# A nanobody against the helical face of phospholipase D

The surface this nanobody covers on phospholipase D from Betaproteobacteria is made of neighboring helices and the loops beside them, with a mixture of nonpolar, polar and charged side chains.

Target sequence: MRKIVPLFLICALAISPAYARKKSAAQELEGAVTSMLQPGSFKVPATGEIEVAFSPNEGAEKLVIKTIDSARSSIRLMAYSFTSAAVVSALLHAKKRGVDVAMVVDSKGNMDEDRSGKATAALSTLATAGVSVRTISIFAIAHDKTIIVDEATVETGSYNFTSSAATRNSENVIVHWNNPQLAAVYLKHFERNWKQGVDFKKRY

Starting binder: QVQLQESGGGLVQAGGSLRLSCAVSGITFSKAAMYWYRQAPGKQRELVAIIVGEIYSNYADSAKGRFTISRDNTKNTVYLQMDNLKPEDTAVYYCNADLSSGDYWGQGTQVTVSS

No experimental data stand behind the structures or binding outcomes; both are computed predictions. Residues are numbered sequentially along each chain, without an antibody numbering scheme. Each mutant is compared with the parent sequence, the best design up to that point.

## CDR2 and the helical face

The binder is changed by N58D, and the predicted result is impaired binding. Its Asn58 hydrogen-bonds to target Thr125 and rests against Tyr204. Aspartate brings a negative charge in a similar shape, but the mutant cannot be placed reliably, so its contacts offer no explanation.

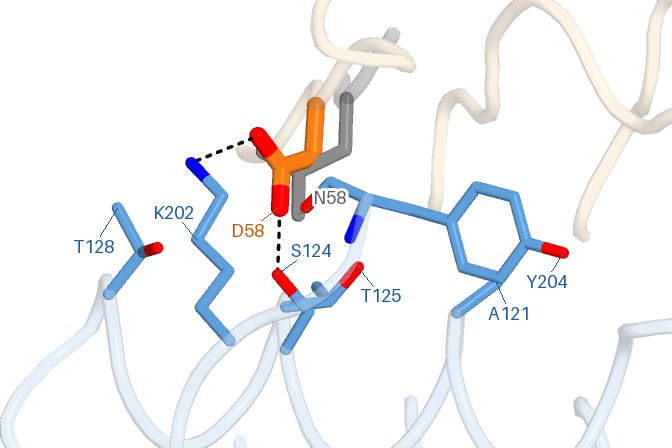
N58D, with the old side chain gray, the new one orange, and target residues including Thr125 and Tyr204 blue. Dashes in these pictures mark polar contacts in a single prediction; the text goes by what most predictions agree on, which may be fewer bonds.

If the binder carries N58A, it is predicted to bind about as strongly. Alanine keeps the contact with target Tyr204 and gives up the hydrogen bond to Thr125, suggesting that this bond adds little. The parent sequence stays.

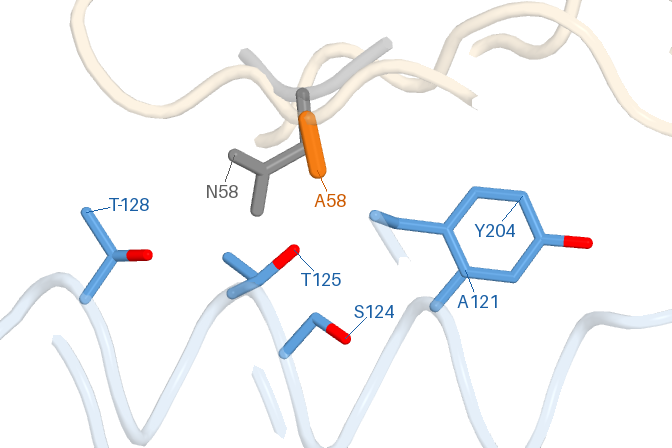
N58A beside target Thr125 and Tyr204.

With V52I, predicted binding goes up. Binder Val52 touches target Val88, Ser89 and Leu92. Isoleucine keeps Val88 and Ser89 but loses Leu92, while binder Ala33 loosens from target Ala85. These contacts do not explain the gain. The mutant becomes the parent sequence.

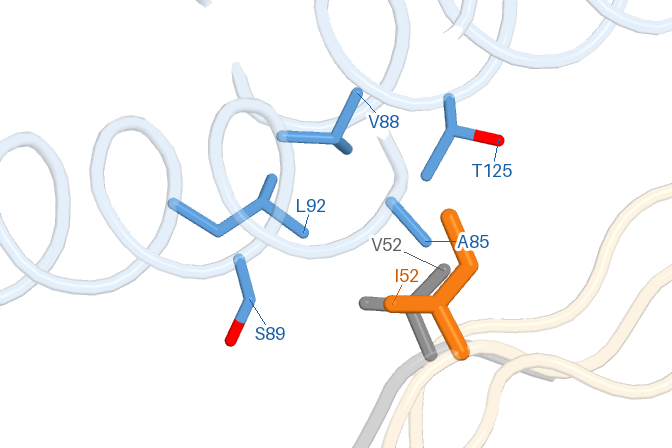
V52I beside target Val88, Ser89 and Leu92.

## CDR1, CDR3 and the polar patch

A33Y is expected to weaken binding. Binder Ala33 only grazes target Ala85, whereas tyrosine lies against Ala85, Ala86 and Ser89. However, binder Tyr37 and Asp98 lose their packing against target Lys118. The large ring may make its own contacts at its neighbors' expense.

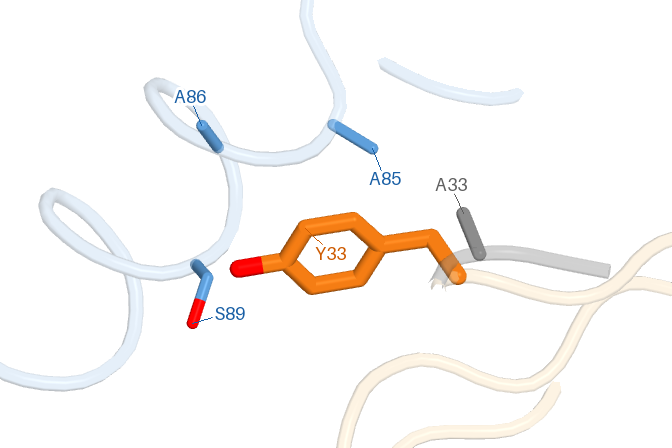
A33Y beside target Ala85, Ala86 and Ser89.

Changing the binder by D98N brings a predicted impairment. Its Asp98 forms a close salt bridge with target Lys118 and a hydrogen bond to Ser163; asparagine merely brushes these residues. Since the side chains are nearly the same size, the missing charge is the likely cause.

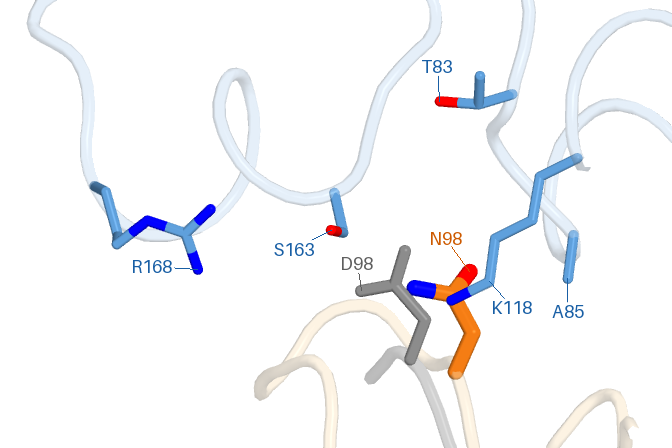
D98N beside target Lys118, Ser163 and Arg168.

If S100Y is introduced, the binder is expected to bind less strongly. Its Ser100 hydrogen-bonds to target Glu61 and, through its backbone, to Thr167. Tyrosine simply leans on Glu61, and binder Asp98 loses its packing against target Lys118. A small polar residue seems to fit better.

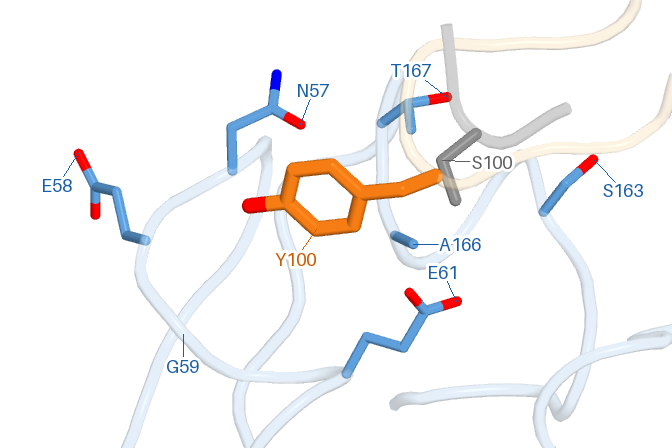
S100Y beside target Glu61 and Thr167.

## Around target Ala121 and Thr125

With N58S, predicted binding stays about level. Serine reproduces both the hydrogen bond to target Thr125 and the contact with Tyr204, so a shorter polar side chain appears to serve equally well. The parent sequence keeps Asn58.

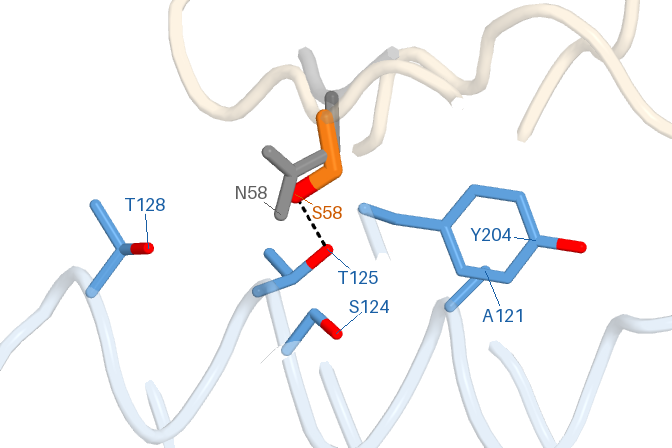
N58S beside target Thr125 and Tyr204.

I50L is expected to improve binding. Both isomers rest against target Ala121, so the contacts leave the gain unexplained. Leucine branches farther from the backbone and may fit the space more comfortably. The mutation joins V52I in the parent sequence.

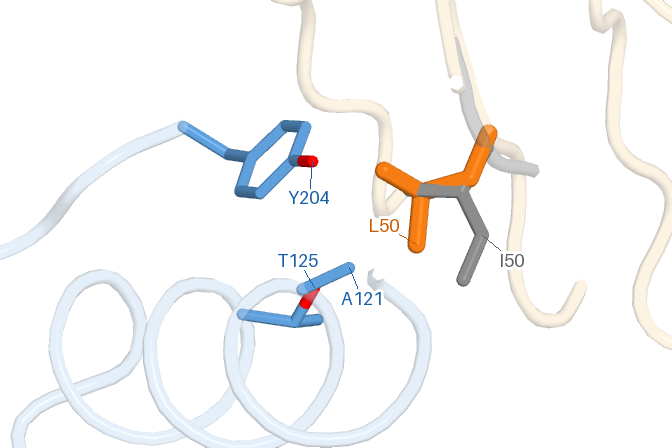
I50L beside target Ala121, Thr125 and Tyr204.

The binder is changed by N58L, and modelled binding suffers. Leucine touches target Ser124, Thr125 and Tyr204 but cannot make asparagine's hydrogen bond to Thr125. Alanine loses that bond without apparent cost, so the likelier problem is the fit of a branched, nonpolar group beside the target's hydroxyls.

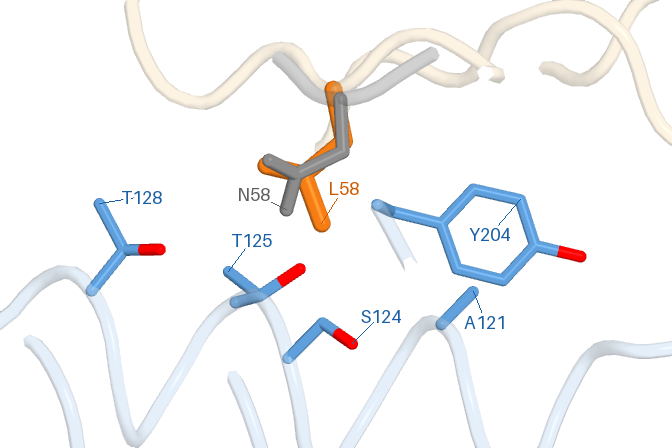
N58L beside target Ser124, Thr125 and Tyr204.

If the binder carries G53D/N58Y, it is predicted to bind more strongly. Its Gly53 has no stable partner, while Asp53 just reaches target His93. Binder position 58 exchanges target Thr125 and Tyr204 for Ala121 and Ser124. Binder Leu47 and Leu50 also lose target Tyr204 and Ala121, respectively. Neither mutation can be credited alone, and both enter the parent sequence.

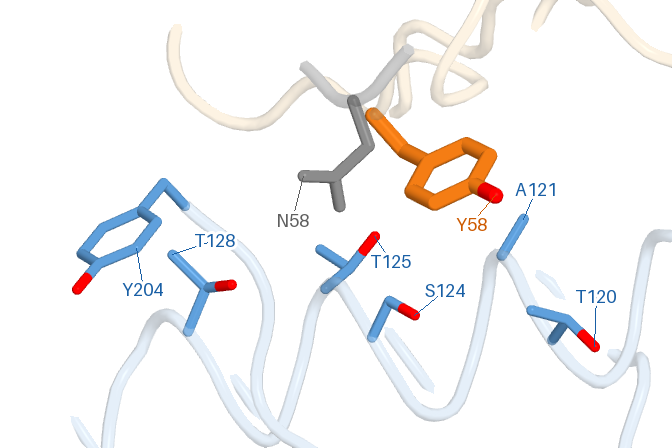
N58Y beside target Ala121, Ser124 and Thr125.

## The tyrosines of CDR1 and CDR2

With Y35T, predicted binding drops sharply. The ring of binder Tyr35 lies against target Lys118, which threonine scarcely reaches, and binder Tyr37 and Asp98 lose their packing there too. Lysine has a long hydrocarbon stem beneath its charge, and the ring probably helps hold that stem in place.

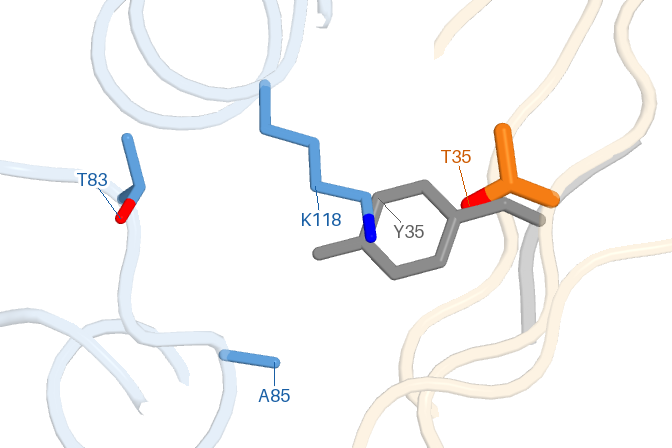
Y35T beside target Thr83, Ala85 and Lys118.

Y56K is expected to weaken binding greatly. Binder Tyr56 contacts target Leu92, whereas lysine finds no lasting partner. A flexible, charged side chain is probably a poor substitute for a ring against this nonpolar surface.

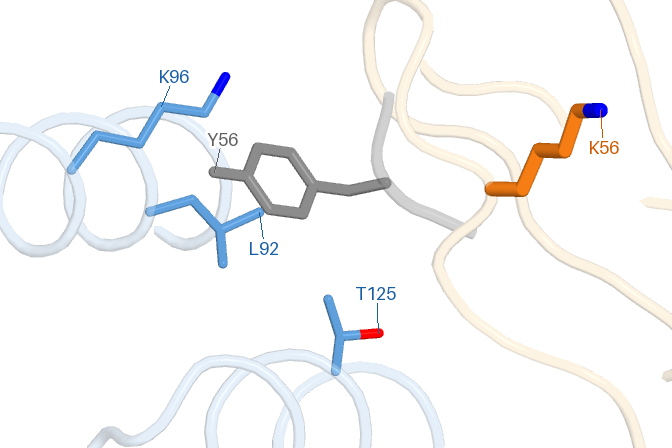
Y56K beside target Leu92, Lys96 and Thr125.

Changing the binder by Y58S has essentially no net effect on predicted binding. Serine trades the ring's contacts with target Ala121 and Ser124 for a hydrogen bond to Thr125 and contact with Tyr204. Binder Leu47 and Ala60 also meet target Tyr204, and binder Leu50 regains target Ala121. The arrangements seem equivalent, which hints that G53D matters in the earlier pair. The parent sequence keeps Tyr58.

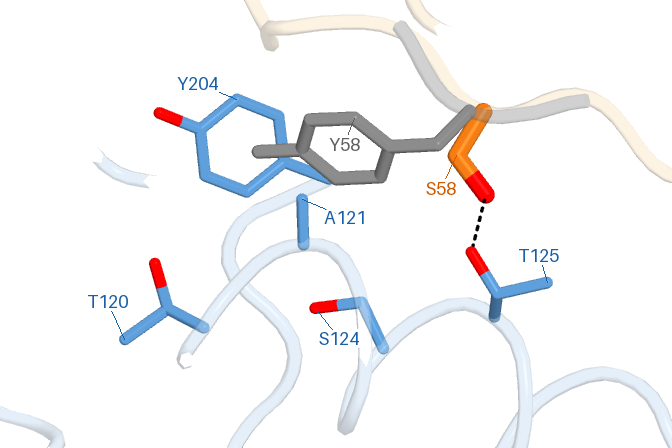
Y58S beside target Ala121, Ser124, Thr125 and Tyr204.

## From the helical face to CDR3

If I52A is introduced, the binder is predicted to bind more strongly. Isoleucine sits against target Val88 and Ser89, while alanine only skims Ala85 and Ser89. Binder Asp53 now hydrogen-bonds to target Ser89, and binder Ile55 settles against target Ser89 and Leu92.

Removing bulk apparently lets CDR2 seat itself differently. This seems to outweigh the loss of contacts from binder Tyr37 and Asn96 to target Lys118, and from binder Tyr58 to target Ser124. The mutant becomes the parent sequence.

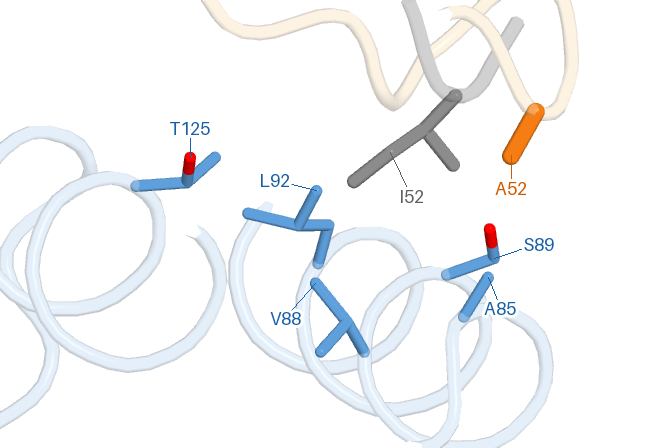
I52A beside target Ala85, Val88, Ser89 and Leu92.

With Y58D, predicted binding falls steeply. Aspartate replaces the ring's contact at target Ala121 with a hydrogen bond to Thr125. Binder Ala60 and Asn96 gain hydrogen bonds to target Tyr204 and Lys118, respectively, but binder Leu47 leaves target Gly117 and binder Tyr56 loses its bond to the backbone of target Ala122. Together with N58D, this suggests that negative charge is poorly tolerated here.

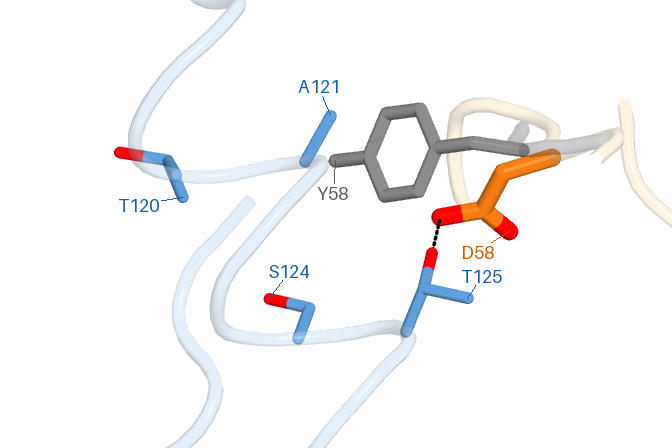
Y58D beside target Ala121, Ser124 and Thr125.

I55V is expected to leave binding much as it is. Valine preserves isoleucine's contacts with target Ser89, Leu92 and His93 and adds Lys96. Either branched side chain appears to cover this stretch of helix, and the parent sequence keeps Ile55.

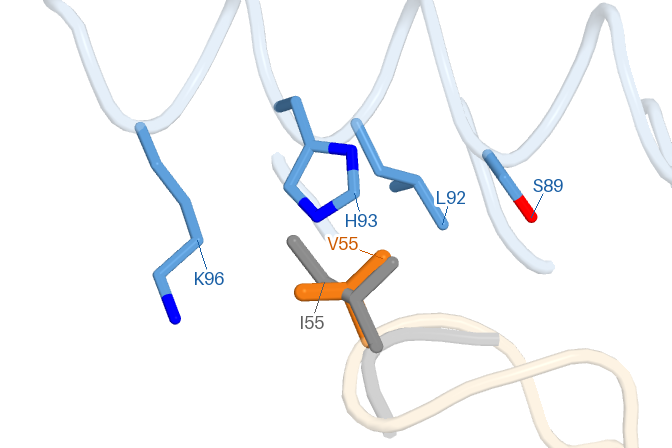
I55V beside target Ser89, Leu92, His93 and Lys96.

The binder is changed by Y56L, and weaker binding is predicted. In the current parent sequence, Tyr56 spans target Ala85, Val88, Leu92 and Thr125 and hydrogen-bonds to the backbone of Ala122. Leucine keeps the packing and adds target Ser89, which binder Ile55 loses, but cannot form the hydrogen bond. Nonpolar contact alone seems insufficient.

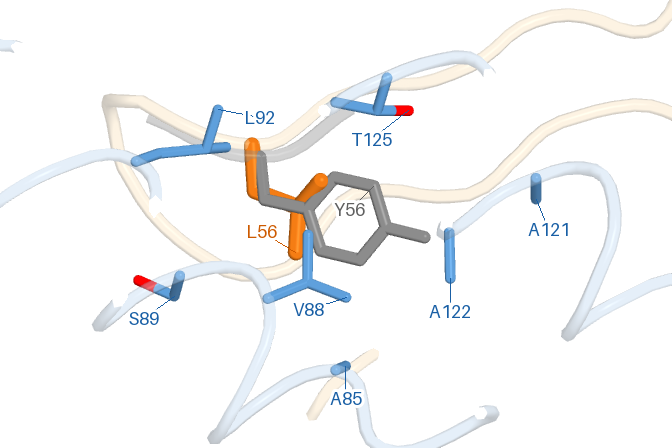
Y56L beside target Val88, Leu92, Ala122 and Thr125.

If the binder carries E54D/D98Y, it is expected to bind less strongly. Shortening binder Glu54 removes a faint contact with target His93. Binder Tyr98 lies against target Lys118 and Ser163 but lacks aspartate's salt bridges to Lys118 and Arg168 and its hydrogen bond to Ser163. New hydrogen bonds from binder Tyr37, Asn96 and Ser100 apparently fail to compensate. Lost charge at position 98 would agree with D98N, although a part for E54D cannot be excluded.

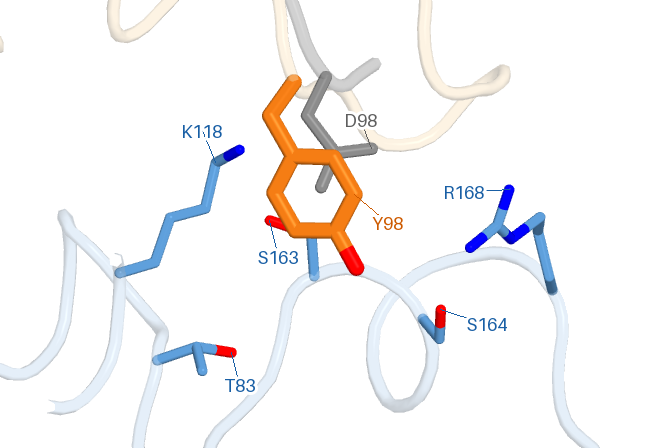
D98Y beside target Lys118, Ser163 and Arg168.

## The interface as a whole

The best design carries I50L/V52A/G53D/N58Y relative to the start. It is predicted to bind far better, and its interface is modelled with confidence.

Final binder: QVQLQESGGGLVQAGGSLRLSCAVSGITFSKAAMYWYRQAPGKQRELVALIADEIYSYYADSAKGRFTISRDNTKNTVYLQMDNLKPEDTAVYYCNADLSSGDYWGQGTQVTVSS

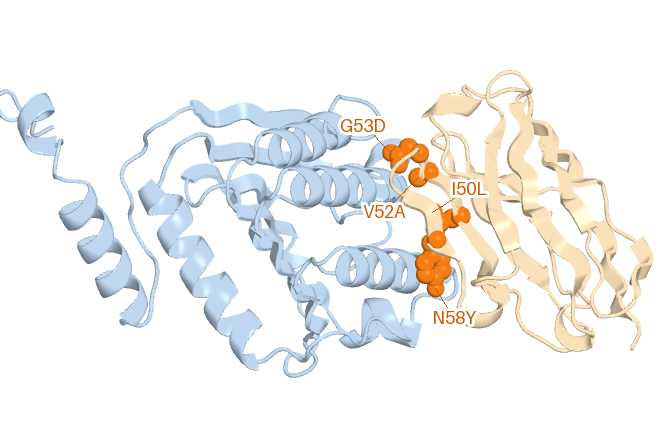
The final complex, with the target pale blue, the binder pale orange, and side chains that differ from the start as orange spheres.

The predictions favor a binder that engages both the basic patch and the helical face. At the basic patch, binder Asp98 supplies negative charge to target Lys118 and Arg168, while binder Tyr35 lays a ring against the lysine. Nearby, the binder's small Ala33 and Ser100 are each preferred to tyrosine.

On the helical face, the predictions favor tyrosine at binder position 56, which combines broad packing with a hydrogen bond to the target backbone. Around it they favor leucine at 50, isoleucine or valine at 55, and alanine at 52, at least alongside Asp53, which bonds to target Ser89. Binder position 58 accepts tyrosine or smaller neutral residues in the backgrounds tried.

The changes to avoid in the binder are aspartate or leucine at 58, loss of the rings at 35 and 56, and loss of the charge at 98. An added contact seems to be worth little when it displaces these interactions.